The target is small ribosomal subunit protein uS8, from bacteria.

Target sequence: MMTDPISDMLARIRNAALARHDRAEMPHSHVKQHIAAVLKAEGFLDDVRVSEGEGRKTLTLVMRYGRDRASAIDGVRRISAPGRRVYVRFDRIPRVRSGMGISILSTSRGVMTDRQAREQRVGGELLCEVW

Starting antibody Fv, with heavy chain (HC) and light chain (LC) each numbered sequentially: VH: EVQLVQSGAEVKKPGSSVKVSCKASGYNFLRFTISWVRQAPGQGLEWMGEIEVEKGKAYYAQKFQGRVTITADESTSTAYMELSSLRSEDTAVYYCARGPFDSGELLYWGQGTLVTVSS VL: NFMLTQPHSVSESPGKTVTISCTRSSGSITSSTVQWYQQRPGSAPTTVIYRDKIQPSGVPDRFSGSIDSSSNSASLTISGLKTEDEADYYCQSYDSSFKTLVFGGGTKLTVL

In silico complex, binder last:
């Protein structure tokens, strides 16, 4: 059992991007799947897939690269972690890279971006930043 | 889920213009391109141009330079393709498709819009 | 701009394997990724391969893509051929010098 599954997810994404791998795989969880769906919708990933074998689910992220083979993801950072949770009100959500990146929040209305949280006027736990 | 929904079929006279819309949903409209591809009856796919939505910069195939204008309205998440000085050979199905960062992949396609040019 | 050349038609029996070629006329086939689209009559194209070899969700494993640098070509291979695979297939790549998409002329696959 890992102590921070979201940190593990972000590390696997970072490592895949640096190594120019086609895919990053990890154990599935609903939170990871929701984070991945946000990344896909924001253009950081090509696709998100869930597969199941022997009662275990695997989350597969299809990495996105441009024609110059640069990764769509420049960096990732874990914000809220076990032992030090970070919560923000919708009007206090910081901008990432002057709006060039995103932060991902867990809110009462689901996992969403900083922009979506502001528009919906919901606060929540600030999970991570991606640029 | 990514969706591209296009405006309905049109019948036009030679010499007129047509403007086809493509409403995008399910993704961040600013982070992708919208390409326009047409297909005349019995013919293959022909790329017309694309727009980098965030920058508002359009690129056109040389064949259509001067007759086509591709625009986007960020507030409605809608792209437009306007083709002027229509001829009978412009009769075709016109598709919009979402492209990624400069890689040219068209993973999501609109349903197509039939434009018929007849006198 | 470069051209992508495909055979006009190919045919094969159900259960067999067919390969559709896509040859680039100038510059290297590896300069940009190659996509493959399937189009059934009266329908919009759908993507069966992107970035040379990746199947989108919902595309069976029997669809595969490959690149051959020595012949300057890409290939779409369909194994275990089914009658529903009968369609037109287009390859496509990107010309970064002119910021244009280039489509092959299309290949009509007939399943006998």
């Amino acid at each position: 059992m890992m102590t921070d599954p979201i940190s593990d997810m972000l590390a696997r994404i970072r490592n895949a991007a640096l190594a120019r791998h086609d895919r990053a795989e990890m154990p599935h969880s609903h939170v990871k799947q929701h984070i991945a769906a946000v990344l896909k919708a924001e253009g950081f990933l090509d696709d998100v897939r869930v597969s199941e074998g022997e009662g275990r689910k695997t989350l597969t992220l299809v990495m996105r690269y441009g024609r110059d083979r640069a990764s769509a993801i420049d960096g990732v950072r874990r914000i809220s972690a076990p032992g030090r949770r970070v919560y923000v009100r919708f009007d206090r959500i910081p901008r990432v890279r002057s709006g060039m990146g995103i932060s991902i929040l867990s809110t009462s209305r689901g996992v969403m971006t900083d922009r979506q949280a502001r528009e919906q006027r919901v606060g929540g736990e600030l999970l991570c930043e991606v640029w | 889920e990514v969706q591209l929904v296009q405006s309905g079929a049109e019948v036009k006279k030679p010499g007129s213009s047509v403007k086809v819309s493509c409403k995008a949903s399910g993704y961040n409209f600013l982070r992708f391109t919208i390409s326009w591809v047409r297909q005349a009856p019995g013919q293959g796919l022909e790329w017309m141009g694309e727009i980098e939505v965030e920058k508002g910069k359009a690129y056109y195939a040389q064949k259509f330079q001067g007759r086509v204008t591709i625009t986007a309205d960020e507030s409605t998440s809608t792209a437009y393709m306007e083709l002027s000085s229509l001829r009978s050979e412009d009769t075709a199905v016109y598709y919009c498709a979402r492209g990624p960062f400069d890689s040219g992949e068209l993973l999501y396609w609109g349903q197509g819009t039939l434009v018929t040019v007849s006198s | 701009n470069f051209m992508l050349t495909q055979p006009h038609s190919v045919s094969e029996s159900p259960g067999k394997t067919v390969t559709i070629s896509c040859t680039r006329s100038s510059g290297s086939i590896t300069s940009s990724t190659v996509q493959w689209y399937q189009q059934r009559p009266g329908s919009a194209p759908t993507t069966v391969i992107y970035r040379d070899k990746i199947q989108p969700s919902g595309v069976p494993d029997r669809f595969s893509g490959s690149i051959d640098s020595s012949s300057n070509s890409a290939s779409l291979t369909i194994s275990g051929l089914k009658t529903e695979d009968e369609a037109d297939y287009y390859c496509q790549s990107y010309d970064s010098s002119f910021k244009t998409l280039v489509f092959g002329g299309g290949t009509k696959l007939t399943v006998l």

The structures and effects on binding described here come from a prediction model, so treat them as plausible estimates rather than measurements.

The first mutant, HC Gly104→Asp, scores level with the starting design. Glycine at this CDR-H3 position has no lasting contact with the target, whereas aspartate rests against target Arg67. HC Pro100 also comes to lie against target Arg64, while HC Arg31 loses its contact with target Phe44. An acid beside an arginine looks attractive, but no salt bridge forms here, and the gains and losses may simply cancel. The starting design remains the reference, meaning the best design so far, on which the next mutant is built.

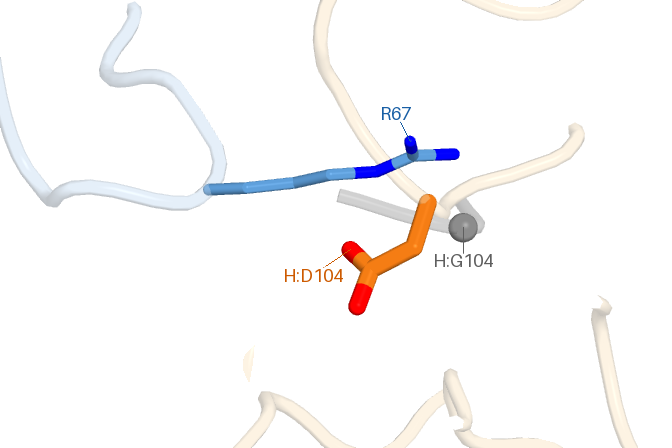
HC Gly104→Asp beside target Arg67, with the old side chain in gray, the new one in orange and target residues in blue. The close-ups each come from a single predicted structure, whose polar contacts are dashed; a bond that most other predictions lack is treated as absent in the text.

HC Phe32→His, in CDR-H1, is predicted to be harmful. The phenylalanine lies against target Gly43 and Arg64, and with histidine the model cannot place the antibody reliably. Glycine leaves its backbone exposed for a flat ring to cover, and the smaller, more polar imidazole probably does that job less well.

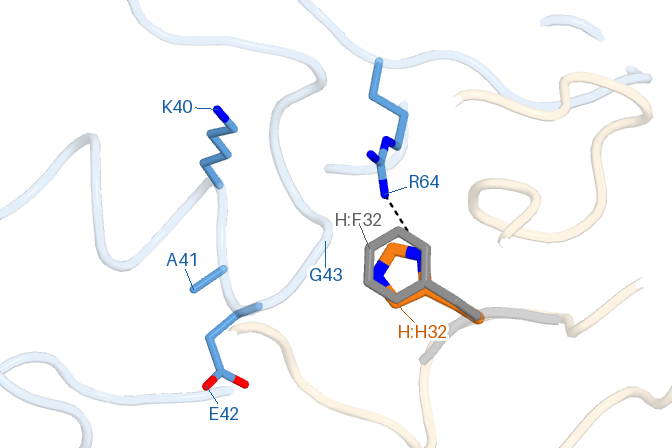
HC Phe32→His, with target Lys40, Ala41, Glu42, Gly43 and Arg64.

At the same position, HC Phe32→Leu scores below the reference. No dependable binding geometry emerges to show what becomes of the contacts with target Gly43 and Arg64. Leucine is hydrophobic but branched, which suggests that this spot needs the shape or reach of the ring as well as its nonpolar character.

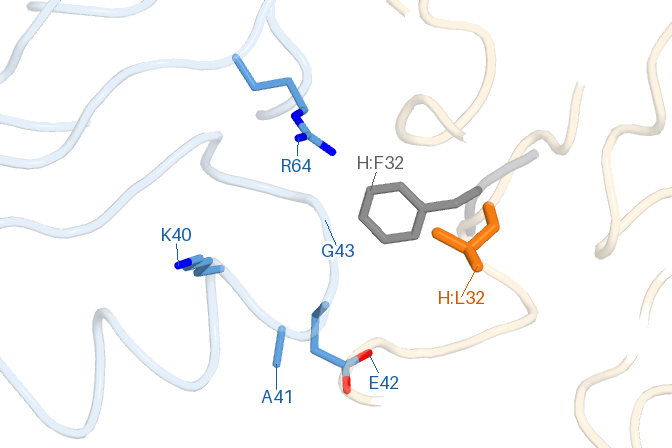
HC Phe32→Leu, shown with the target's Lys40 to Gly43 stretch and Arg64.

HC Phe101→Gln, in CDR-H3, is predicted to be helpful. The phenylalanine only grazes target Arg64, Arg67 and Ala72, and the glutamine just brushes Arg64. Meanwhile, HC Arg31 loses its contact with target Phe44 and its hydrogen bond to the backbone of target Met100. These contacts do not explain the gain. Possibly a flexible polar side chain suits the charged surroundings better than a poorly buried ring. This mutant becomes the reference.

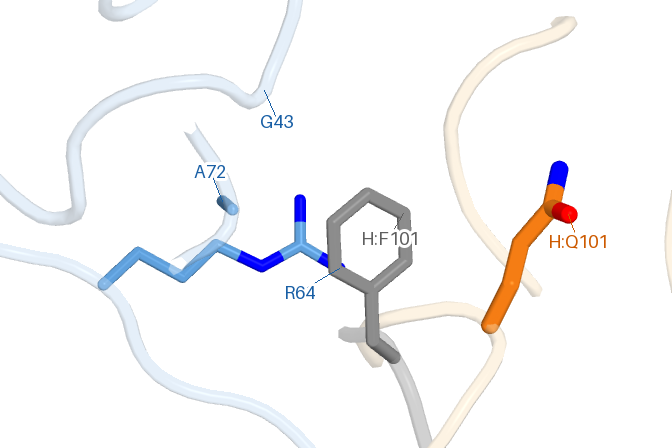
HC Phe101→Gln, with target Gly43, Arg64 and Ala72.

Next, HC Asn28→Gly scores below the new reference. This CDR-H1 asparagine makes a backbone-to-backbone hydrogen bond with target Ala41, and it both hydrogen-bonds to and lies against target Glu42. The glycine mutant has no trustworthy modelled complex. Glycine could in principle keep the backbone bond, but it lacks the side-chain amide and may also loosen the loop.

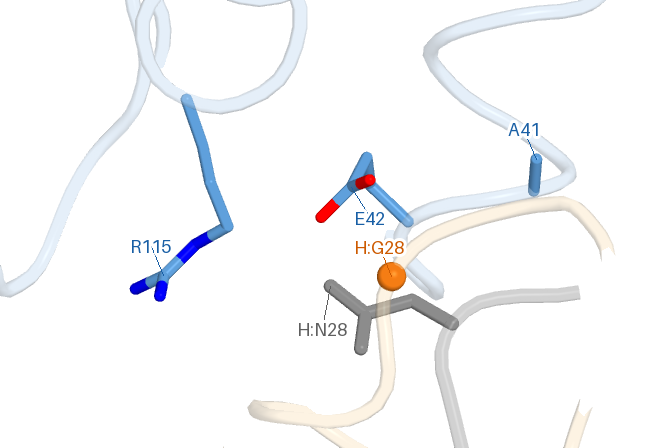
HC Asn28→Gly, with target Ala41, Glu42 and Arg115.

In CDR-L2, LC Ile54→Leu is predicted to be harmless, scoring about the same as the reference. Isoleucine makes no consistent contact, while leucine reaches target Asp22. Elsewhere, a salt bridge between HC Asp102 and target Arg64 disappears. A hydrocarbon touching a charged residue probably offers little, and the lost bridge may offset even that. The replacement is not carried forward.

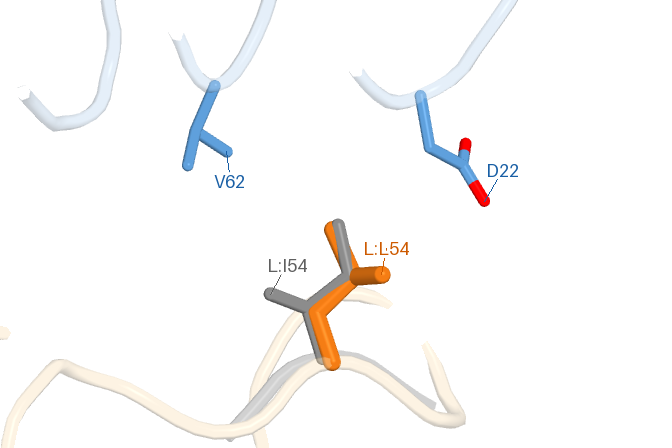
LC Ile54→Leu, with target Asp22 and Val62.

The HC Asn28→Phe mutant scores far below the reference. Where asparagine bonds to target Ala41 and Glu42, phenylalanine leaves the antibody's placement uncertain. Its side chain cannot donate a hydrogen bond to the glutamate, and its bulk may crowd the backbone pairing. Together with the glycine result, this points to a need for a compact polar residue against this target helix.

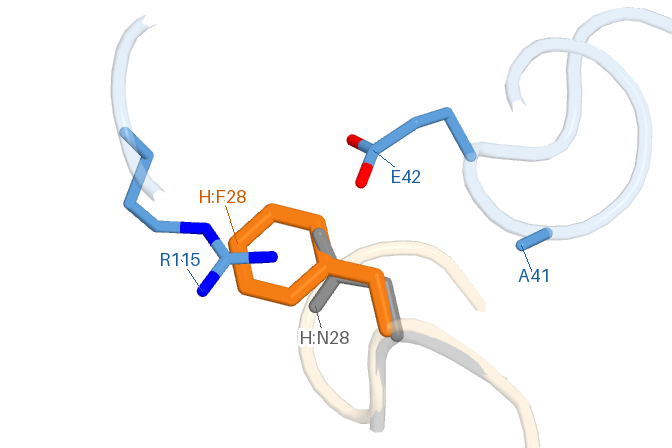
HC Asn28→Phe, shown near target Ala41, Glu42 and Arg115.

In CDR-H3, the replacement HC Asp102→Leu is predicted to be harmful. In the current reference, the aspartate forms a salt bridge with target Arg64 and sits against target Gly66. With leucine, the model settles on no convincing arrangement. The two side chains are broadly similar in shape, so losing the negative charge beside an arginine-rich loop is the likely cause.

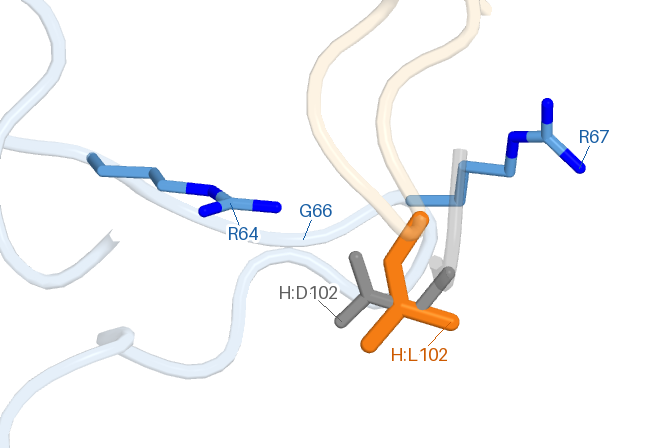
HC Asp102→Leu, with target Arg64, Gly66 and Arg67.

With HC Phe32→Tyr, the design scores far below the reference. The phenylalanine covers target Gly43, and the tyrosine version gives no reliable structure to compare. The only addition is a hydroxyl, which may clash or become buried without a partner. Histidine, leucine and tyrosine all fall short, so the site seems to want a nonpolar ring of just this size.

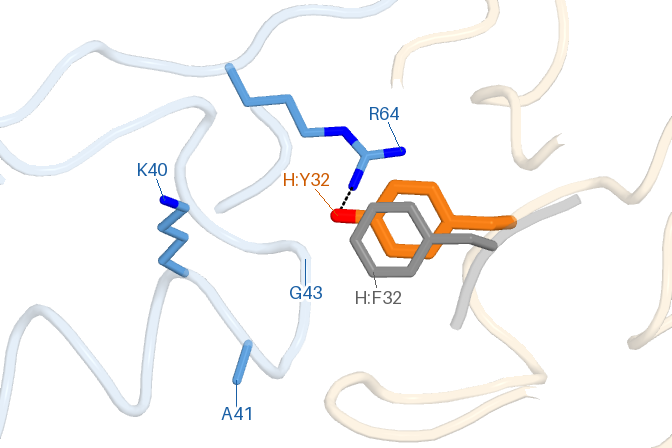
HC Phe32→Tyr, with target Lys40, Ala41, Gly43 and Arg64.

HC Tyr27→Thr, also in CDR-H1, is predicted to be very harmful. The tyrosine makes only glancing contact with target Ala41 in the reference, yet with threonine the binding mode is poorly defined. So light a contact does not account for so large a drop. An aromatic residue here often supports the fold of CDR-H1, so the tyrosine may be positioning HC Asn28 and Phe32.

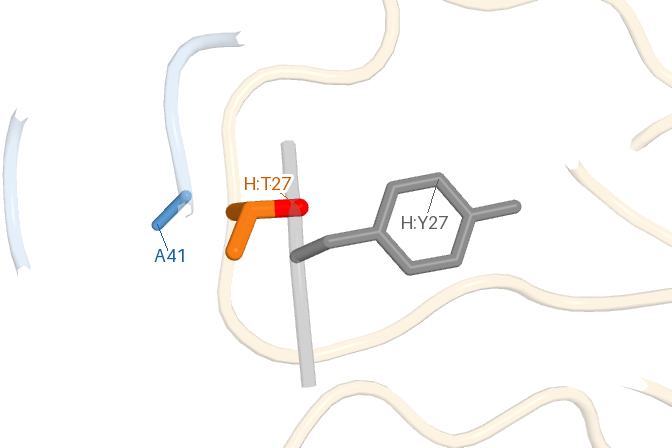
HC Tyr27→Thr beside target Ala41.

Over in CDR-L3, LC Lys99→Trp scores below the reference. The lysine has no persistent contact with the target, and the tryptophan mutant cannot be placed with confidence, so the contacts offer no explanation. A bulky indole might disturb the neighboring antibody loops, but that is a guess.

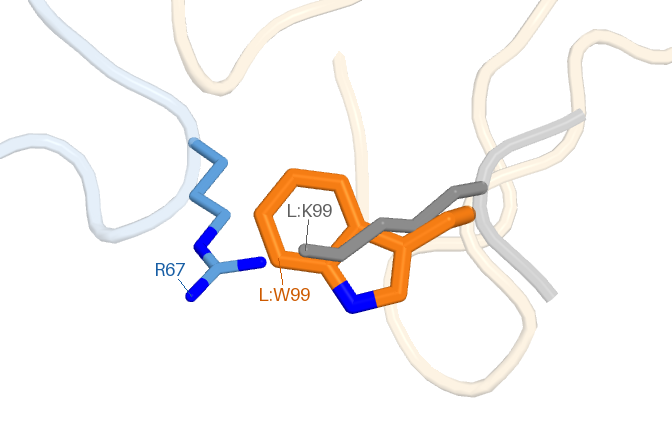
LC Lys99→Trp, with target Arg67.

HC Glu105→Tyr, in CDR-H3, scores far above the reference. The glutamate holds a negative charge close to target Asp46, whereas tyrosine hydrogen-bonds to that aspartate and rests against it. The likely benefit is twofold: a repulsion goes, and a favorable contact takes its place. This mutant alone cannot separate the two effects.

The surrounding interface shifts as well. HC Phe32 gains contact with target Ala41, HC Gln101 makes a backbone hydrogen bond to target Arg64, and HC Asp102 moves its salt bridge from target Arg64 to Arg67. This mutant, carrying both HC Gln101 and Tyr105, becomes the reference.

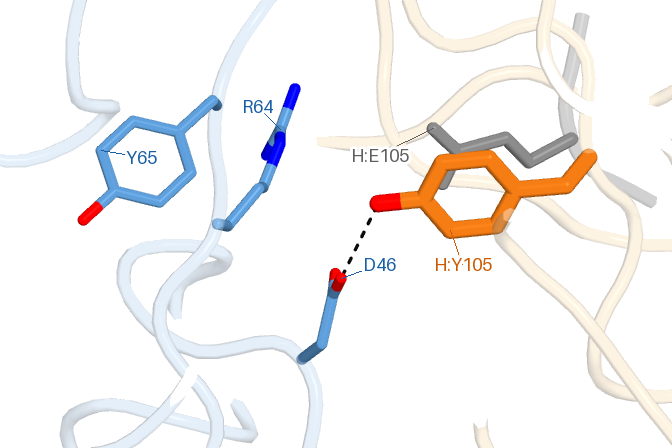
HC Glu105→Tyr, with target Asp46, Arg64 and Tyr65.

On that background, HC Tyr27→Trp is predicted to be very harmful. Tyrosine still only skims target Ala41, and tryptophan yields no credible complex, so again the direct contacts say little. Since both the smaller threonine and the larger tryptophan fare badly, the position probably depends on how tyrosine fits within its own loop. Being aromatic is apparently not enough.

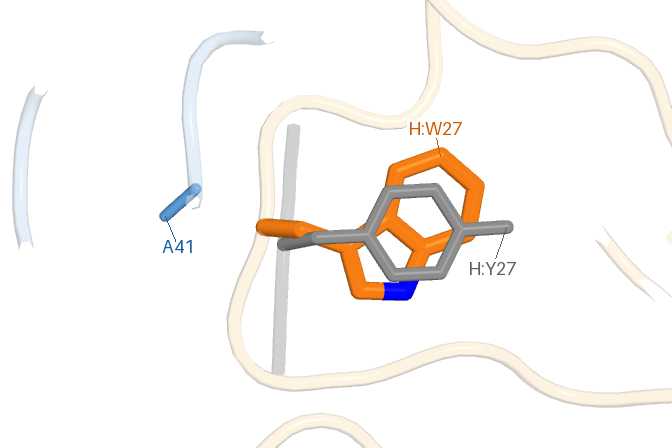
HC Tyr27→Trp beside target Ala41.

HC Gly104→Asp, made this time on the current reference, is predicted to be helpful. Glycine scarcely reaches target Arg67, while aspartate forms a salt bridge with it. HC Ser103 adds a backbone hydrogen bond to the same arginine, and HC Asp102 stops lying against it but keeps its salt bridge. The replacement is carried forward.

The same change makes no real difference in the starting design, where it touches target Arg67 without forming a salt bridge. Presumably the replacements at HC 101 and 105 seat the loop so that the charges can pair, although neither is tested alone with HC Asp104.

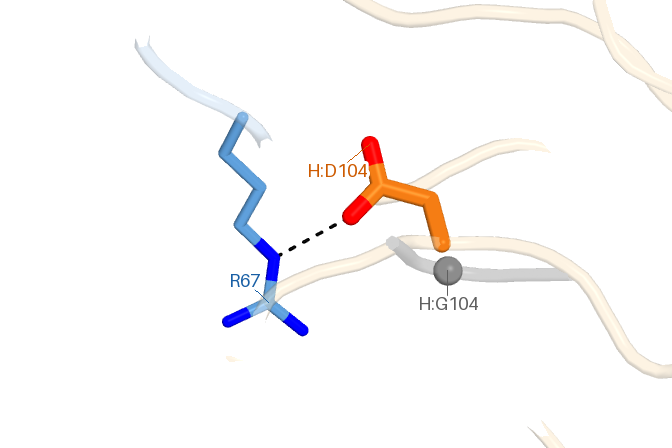
HC Gly104→Asp in the HC Gln101 and Tyr105 background, with target Arg67.

The best design overall combines HC Phe101→Gln, Gly104→Asp and Glu105→Tyr with an unchanged light chain. It scores far above the start, and its interface is predicted with confidence.

Final sequence: VH: EVQLVQSGAEVKKPGSSVKVSCKASGYNFLRFTISWVRQAPGQGLEWMGEIEVEKGKAYYAQKFQGRVTITADESTSTAYMELSSLRSEDTAVYYCARGPQDSDYLLYWGQGTLVTVSS VL: NFMLTQPHSVSESPGKTVTISCTRSSGSITSSTVQWYQQRPGSAPTTVIYRDKIQPSGVPDRFSGSIDSSSNSASLTISGLKTEDEADYYCQSYDSSFKTLVFGGGTKLTVL

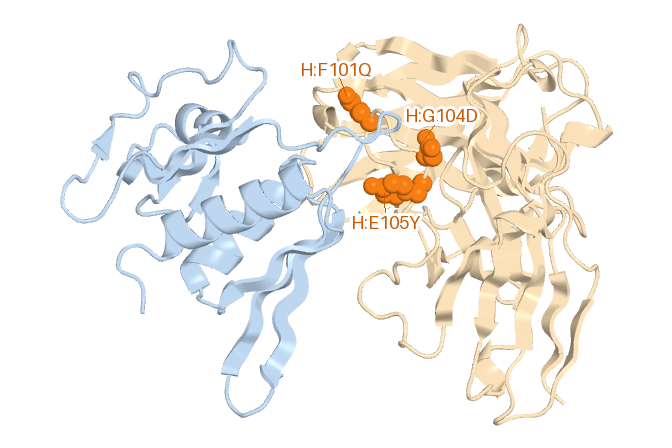
The whole final complex, with the target in pale blue, the binder in pale orange and the side chains that differ from the start as orange spheres.

For this target, the predictions favor a CDR-H3 that matches the local charge. The target loop bearing Arg64 and Arg67 suits aspartates at HC 102 and 104, both finally paired with Arg67, supported by backbone hydrogen bonds from HC Gln101 and Ser103. Beside target Asp46, they favor a neutral hydrogen-bond donor, tyrosine, at HC 105.

Along target Ala41 to Gly43, they favor keeping CDR-H1 intact: tyrosine at HC 27, a small amide at HC 28 and a plain phenyl ring at HC 32. HC Arg31 pairs with target Glu42, though no mutant tests it. The light-chain contacts are likewise modelled but untested. LC Arg51 and Lys53 supply positive charge to target Asp22, LC Tyr50 and Arg51 meet target Asp46, LC Gln55 and Ser57 hydrogen-bond to target Arg49 and Asp47 respectively, and LC Tyr94 lies against target Arg67.

The predictions argue against an acid at HC 105, leucine in place of the acid at HC 102, a large hydrophobic ring at HC 101 or LC 99, and resizing HC 27, 28 or 32, even where the direct contact looks slight.